Nanobody mutations against ferrous iron transport protein A

The target is ferrous iron transport protein A from Cyanophyceae: MVLLSSVQPGTSGVITALATDDPAMINRLLALGISPGNRIYLEQRFPAYIIRMGQSRASLDQAIANTIYIQPS

The starting binder is a nanobody, numbered sequentially along its chain: QVQLVESGGGLVQAGGSLRLSCAASESTFGILLMGWFRQAPGPEREFVATIDWSDGSTYYRNSVKGRFTISRDNAKNTVYLQMNNMKPEDTAVYYCAALVPGPGRPGIAYRYWGQGTQVTVSS

The predicted pose of the binder on its target:
């Protein structure tokens, strides 16, 4: 598994783990729809991380992108 | 490693109630959160509710607020989901999930899933 912040735009994968054990951060990620088992697509990493999850798009800063492990596929 | 066993699913009429239970095996590293997710045909698993294992704080998907209540029994490592005033759109396979610290990797949380329990709301 690799961090979302380490992959190039155009990468798809399945979220495998959260690189945090802070419950506040975990609930923040869940509220954004970022959950282990969900597929994620990295659309852009500069100037901000833009991800797609199904029909939803979200903008993440690098601190949040550093908390998301994926298995590219 | 954590094993999760859901129970309490079934068929209920619209407006009715159902209570789900999920028991977690002992975890060497403890539990950070437990919660419920659901998957209807088509979409990915969607968040329903979580409870912080340390202080009991709860979080809910907006569409279930006021109808669903998550609770815990720390002594039994068990989480419950009381679902009231149920609607046909609540029909899904409900999955229990636990977030625990990663083995050998501090600052990493892993989600473990149960096998799911079917909940069907008829009109």
């Amino acid at each position: 598994m690799v961090l979302l912040s380490s992959v190039q735009p155009g990468t798809s994968g399945v979220i495998t783990a959260l690189a945090t054990d802070d419950p506040a951060m975990i609930n923040r990620l869940l509220a954004l729809g970022i959950s282990p088992g969900n597929r994620i697509y990295l659309e852009q990493r500069f100037p901000a991380y833009i991800i797609r999850m199904g029909q939803s798009r979200a903008s993440l800063d690098q601190a949040i992108a550093n908390t998301i492990y994926i298995q590219p596929s | 490693q954590v094993q999760l066993v859901e129970s309490g699913g079934g068929l209920v009429q619209a407006g009715g109630s159902l209570r789900l239970s999920c028991a977690a095996s002992e975890s060497t590293f403890g539990i950070l959160l437990m919660g419920w997710f659901r998957q209807a045909p088509g979409p990915e698993r969607e968040f329903v509710a979580t409870i912080d294992w340390s202080d009991g704080s709860t979080y809910y998907r907006n569409s279930v607020k006021g109808r669903f209540t998550i609770s815990r029994d720390n002594a039994k490592n068990t989480v419950y989901l009381q679902m009231n005033n149920m609607k046909p759109e609540d029909t899904a396979v409900y999955y229990c999930a636990a977030l625990v610290p990663g083995p050998g990797r501090p600052g990493i949380a892993y989600r473990y899933w149960g096998q799911g329990t079917q909940v069907t709301v008829s009109s």

All structures and mutation effects described here are computed predictions, not measurements.

Does aspartate in place of the binder's Gly107 reduce predicted binding? Yes, it reduces it compared with the starting design, our first reference. This CDR3 glycine makes a backbone hydrogen bond with the target's Thr20, whereas the mutant cannot be placed reliably. A charged side chain may be hard to accommodate so close to the target.

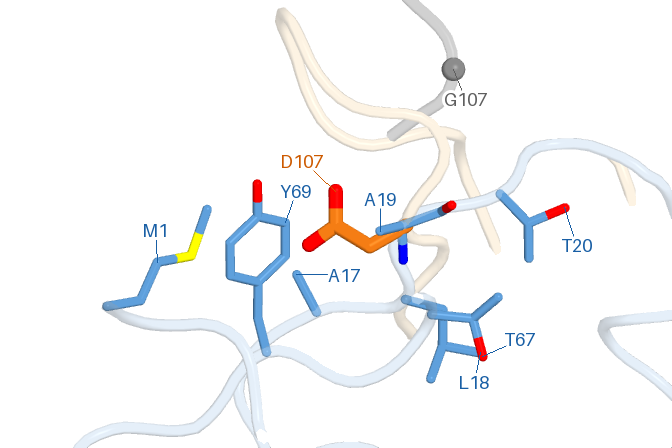
Aspartate in place of Gly107, overlaid on the reference pose near target Ala19, Thr20 and Tyr69, with the old side chain gray, the new one orange and the target blue. The close-ups each come from a single predicted structure, whose polar contacts are dashed; the discussion ignores those that don't recur across predictions.

Does tyrosine in place of Thr50, in CDR2, lower the binder's predicted affinity? Yes, it lowers it. Threonine hydrogen-bonds to Asn27 on the target's helix, and with tyrosine the binding position becomes uncertain. The ring probably carries its hydroxyl too far out to replace that bond.

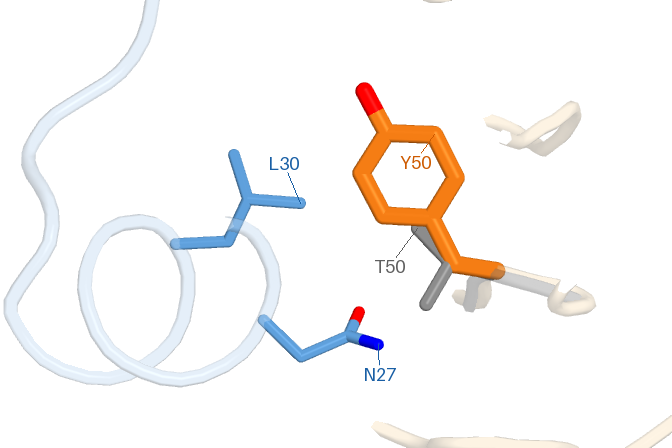
Tyrosine in place of Thr50, overlaid on the reference pose beside target Asn27 and Leu30.

Do glutamate in place of Leu33 and asparagine in place of Ile108 make the binder stick better? No, predicted binding is worse. Leu33 in CDR1 rests against the target's Pro23 and Ile26, and Ile108 in CDR3 against its Tyr69. The mutant has no dependable pose, plausibly because polar groups replace hydrophobic ones, though neither mutation can be blamed individually.

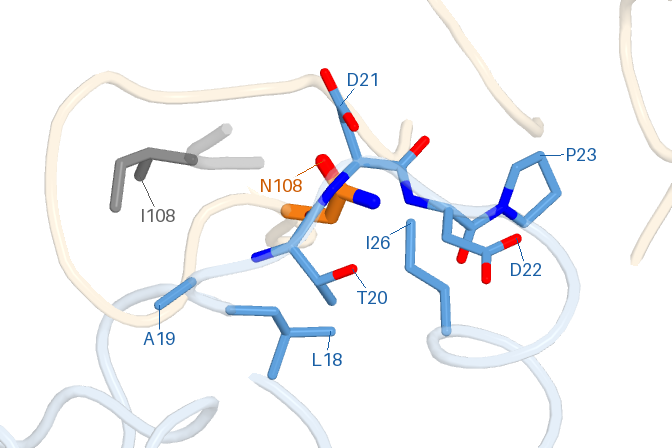
Asparagine in place of Ile108, overlaid on the reference pose near target Leu18, Thr20 and Ile26.

Suppose leucine stood in place of Gly107: would the binder be poorer? No, it is predicted to be about as good, and the reference stays. Leucine meets the target's Ala19 and Tyr69 as the pose shifts. The backbone bonds to target Thr20 and Leu18 pass from binder residues 107 and 109 to Pro106 and Ile108, and Ile108 leaves Tyr69. The loop seems to tolerate a hydrophobic side chain by sliding.

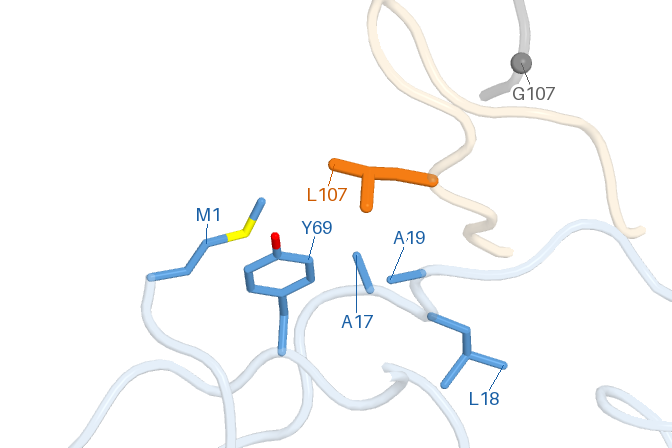
Leucine in place of Gly107 near target Ala19 and Tyr69, with the old binder overlaid on the new pose.

Is tryptophan in place of Arg111, in CDR3, enhancing, neutral or detrimental for predicted affinity? Neutral, so it is not kept. Like arginine, tryptophan touches the target's Pro36, and it also reaches Leu30. However, the binder's Ala109 loses its backbone bond to target Thr20, which may offset the gain.

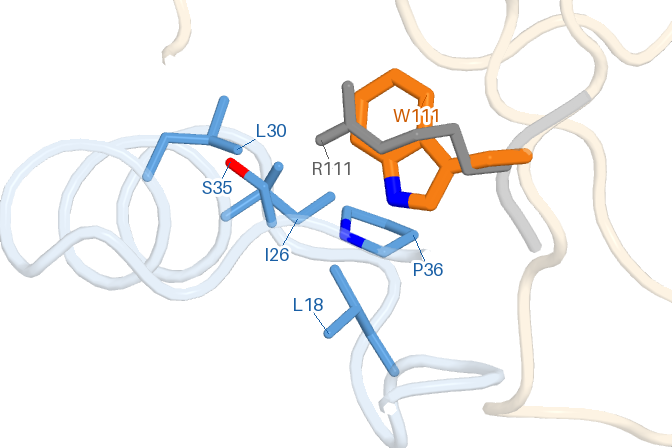
Tryptophan in place of Arg111 beside target Leu30 and Pro36.

Does glycine in place of Leu32, in CDR1, reduce predicted binding? Probably, although this outcome is less certain. Leucine lies against the target's Asp21, while the glycine mutant finds no well-defined placement. Removing the side chain may both sacrifice that contact and loosen the loop.

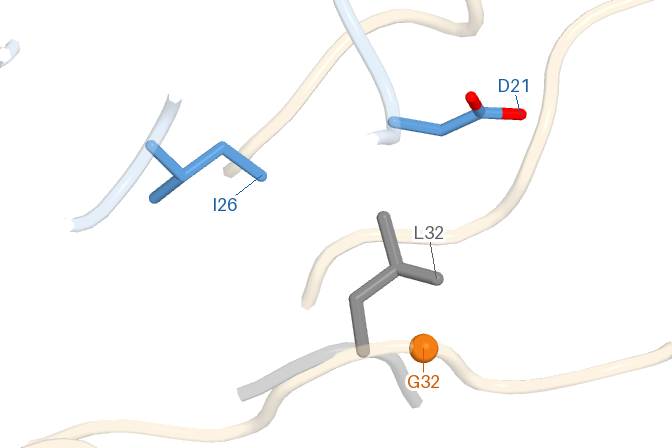
Glycine in place of Leu32 near target Asp21 and Ile26.

Do isoleucine in place of Leu32 and arginine in place of Pro101 lower predicted affinity? No, they raise it, and this design becomes the reference. Isoleucine keeps the contact with target Asp21 and adds the hydrophobic Pro23 and Ile26. In CDR3, where proline had no consistent partner, arginine forms a salt bridge with Asp21. Both changes make chemical sense, but this step cannot divide the credit.

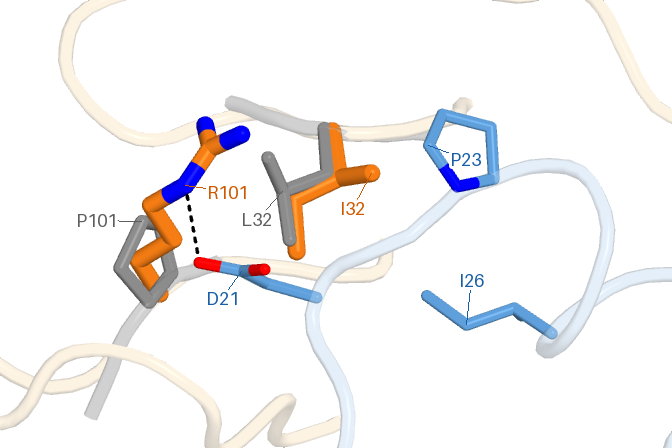
Isoleucine in place of Leu32 and arginine in place of Pro101, with target Asp21, Pro23 and Ile26.

Do arginine in place of Tyr59 and tyrosine in place of Ala109 help the binder stick? No, predicted binding is far worse, with no trustworthy pose. In the reference, Tyr59 of CDR2 covers the target's Asn27 and Ala31, and Ala109 of CDR3 bonds backbone to backbone with its Leu18. Lost helix contact, crowding at the strand, or both could be responsible.

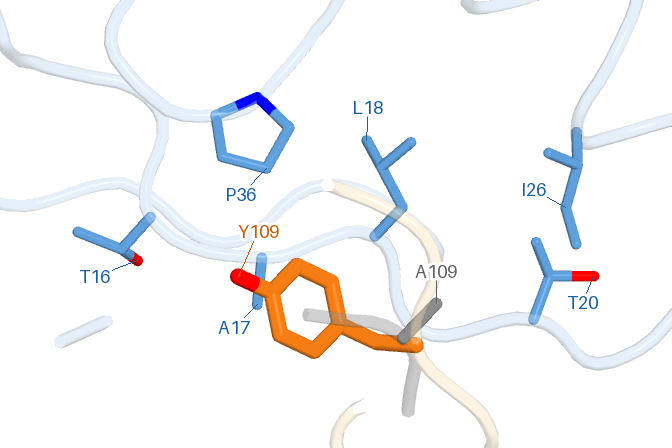
Tyrosine in place of Ala109 near target Ala17, Leu18 and Pro36.

With aspartate in place of Ala109, would the binder be poorer? Yes, it is predicted to be poorer. Aspartate touches the target's Ala17 and cedes the Leu18 backbone bond to binder Ile108, which also gains target Ile26. Meanwhile, the binder's Gly107, Ile32 and Tyr59 lose their links to Thr20, Ile26 and Ala31, respectively. A larger, charged residue here appears to push the loop out of register.

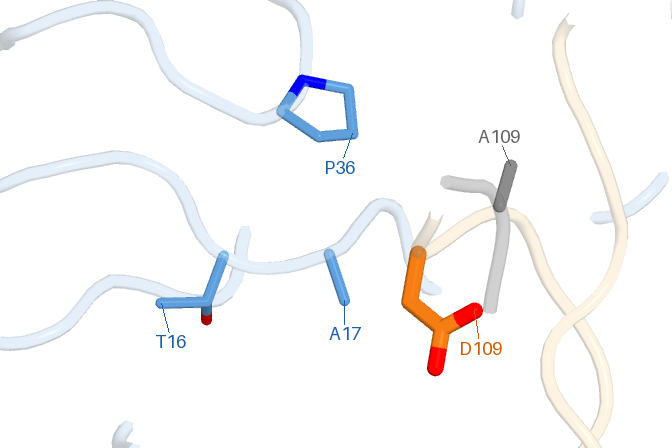
Aspartate in place of Ala109 near target Thr16, Ala17 and Pro36, with the old binder overlaid on the new pose.

How would you classify the predicted effect of threonine in place of Ile32? Strongly detrimental. Isoleucine spans the target's Asp21, Pro23 and Ile26, whereas the threonine mutant has no reliable placement. Threonine is similarly branched but smaller and polar, which suggests that this site needs hydrophobic bulk.

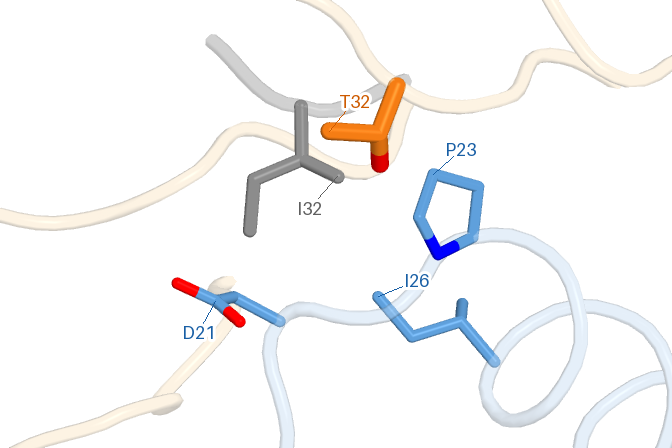
Threonine in place of Ile32 beside target Asp21, Pro23 and Ile26.

Does arginine in place of Pro103, in CDR3, reduce predicted binding? No, it increases it, and the mutation joins the reference. Neither residue touches the target consistently, so the contacts do not explain the gain.

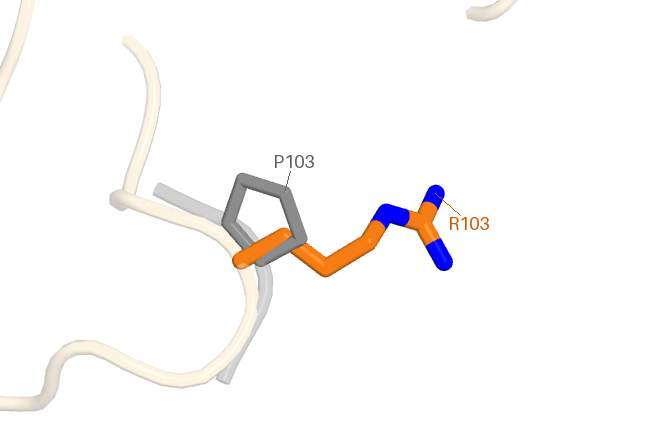
Arginine in place of Pro103, with no target residue near enough to be drawn.

Does isoleucine in place of Arg111 lower predicted affinity? No, it raises it greatly, giving a new reference. Arginine at this stage hydrogen-bonds to the target's Ser35 and the backbone of Pro36, and also leans on Pro36. Isoleucine keeps only the nonpolar contact, while the binder's framework Glu44 gains contact with target Asn38. Since tryptophan was neutral in an earlier design, a compact hydrophobic shape may be what suits this spot.

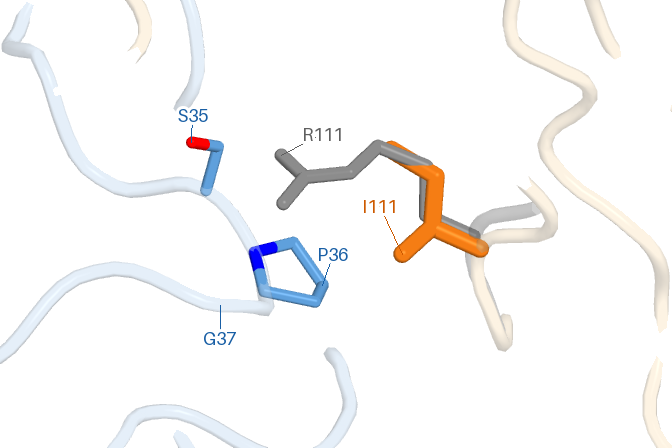
Isoleucine in place of Arg111 beside target Ser35, Pro36 and Gly37.

Does alanine in place of Thr50 make the binder stick better? No, predicted binding is worse. Alanine cannot hydrogen-bond to the target's Asn27 and only grazes it. The binder's Leu33 and Tyr59 also lose target Pro23 and Ala31, although its Phe37 gains Ser35. Together with the tyrosine result, this points to a need for a small polar side chain.

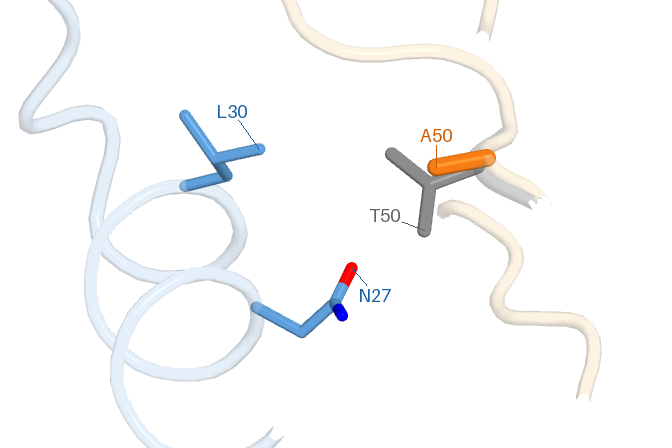
Alanine in place of Thr50 beside target Asn27 and Leu30.

Suppose lysine stood in place of Arg101: would the binder be poorer? No, predicted binding is about the same, and arginine stays. The salt bridge to the target's Asp21 dwindles to a marginal contact. That bridge therefore seems dispensable, though a nearby positive charge could still help.

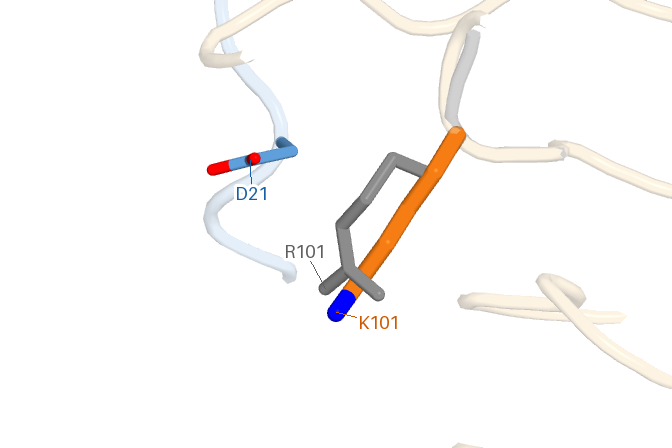
Lysine in place of Arg101 near target Asp21.

Are asparagine in place of Asp52 and arginine in place of Leu99 enhancing, neutral or detrimental for predicted affinity? Strongly detrimental. In CDR2, asparagine retains aspartate's contact with target Pro23. In CDR3, leucine's contact with target Ile26 gives way to arginine's with Pro36, and the binder's Ile32 and Tyr110 lose Ile26 and Met1. A charge disrupting the hydrophobic patch is the likelier cause, but the mutations are not tested separately.

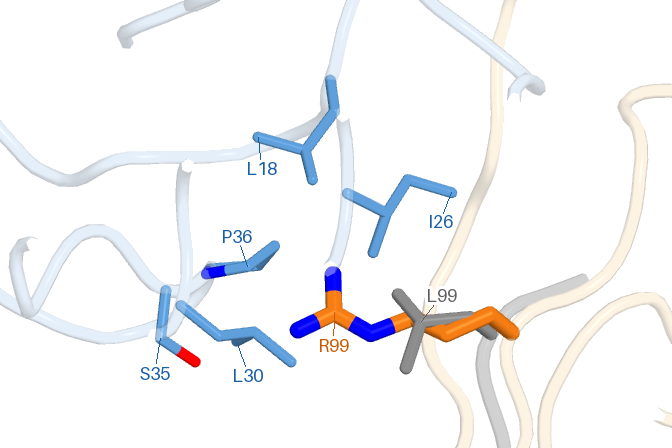
Arginine in place of Leu99 among target Ile26, Leu30 and Pro36.

Does phenylalanine in place of Ile32 reduce predicted binding? Yes, it reduces it. The ring touches the same target residues, Asp21, Pro23 and Ile26, but the binder's Leu33 loses Pro23 and its Ala109 loses a backbone bond to Thr20. Binder Glu44 gains target Gly54, apparently without compensating. The extra bulk probably disturbs the surrounding fit.

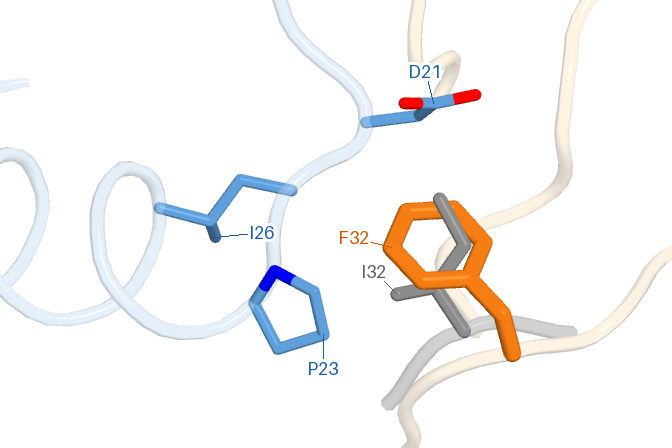
Phenylalanine in place of Ile32 beside target Asp21, Pro23 and Ile26.

The best design carries Ile32, Arg101, Arg103 and Ile111, and is predicted to bind far better than the start, with a confidently modelled interface: QVQLVESGGGLVQAGGSLRLSCAASESTFGIILMGWFRQAPGPEREFVATIDWSDGSTYYRNSVKGRFTISRDNAKNTVYLQMNNMKPEDTAVYYCAALVRGRGRPGIAYIYWGQGTQVTVSS

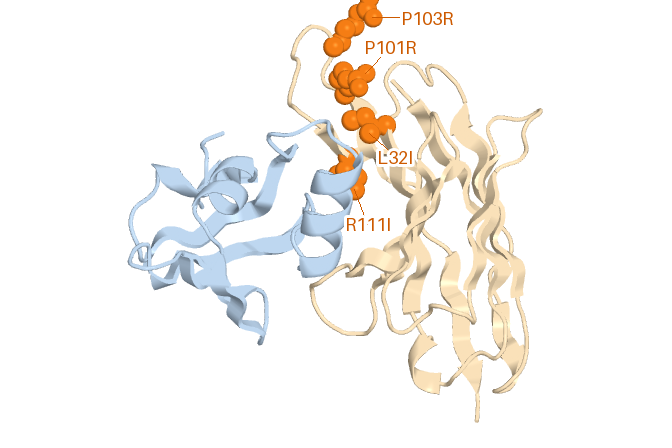
The final complex, with the target pale blue, the binder pale orange and the side chains that differ from the start as orange spheres.

The predictions favor a binder that covers the target's helix with medium-sized hydrophobic side chains: Ile32, Leu33 and Leu99 around Pro23 and Ile26, with framework Phe37 and Phe47 against Leu30. The target's Asn27 is best served by the small, polar Thr50, with Tyr59 alongside. In CDR3, Gly107 and Ala109 pair with the target's backbone at Thr20 and Leu18, while Ile108 meets its Tyr69 and Tyr110 its Met1 and Ala17. Compact, hydrophobic Ile111 suits the target's Pro36. Arginine or lysine serves at binder position 101, near target Asp21, and arginine is favored at 103 for reasons the contacts leave open.

The predictions argue against aspartate at binder positions 107 and 109, against alanine or tyrosine at 50, and against small, polar or aromatic residues at 32. Charged or polar replacements at 33, 59, 99 and 108, and tyrosine at 109, also look risky, although that evidence comes only from paired mutations.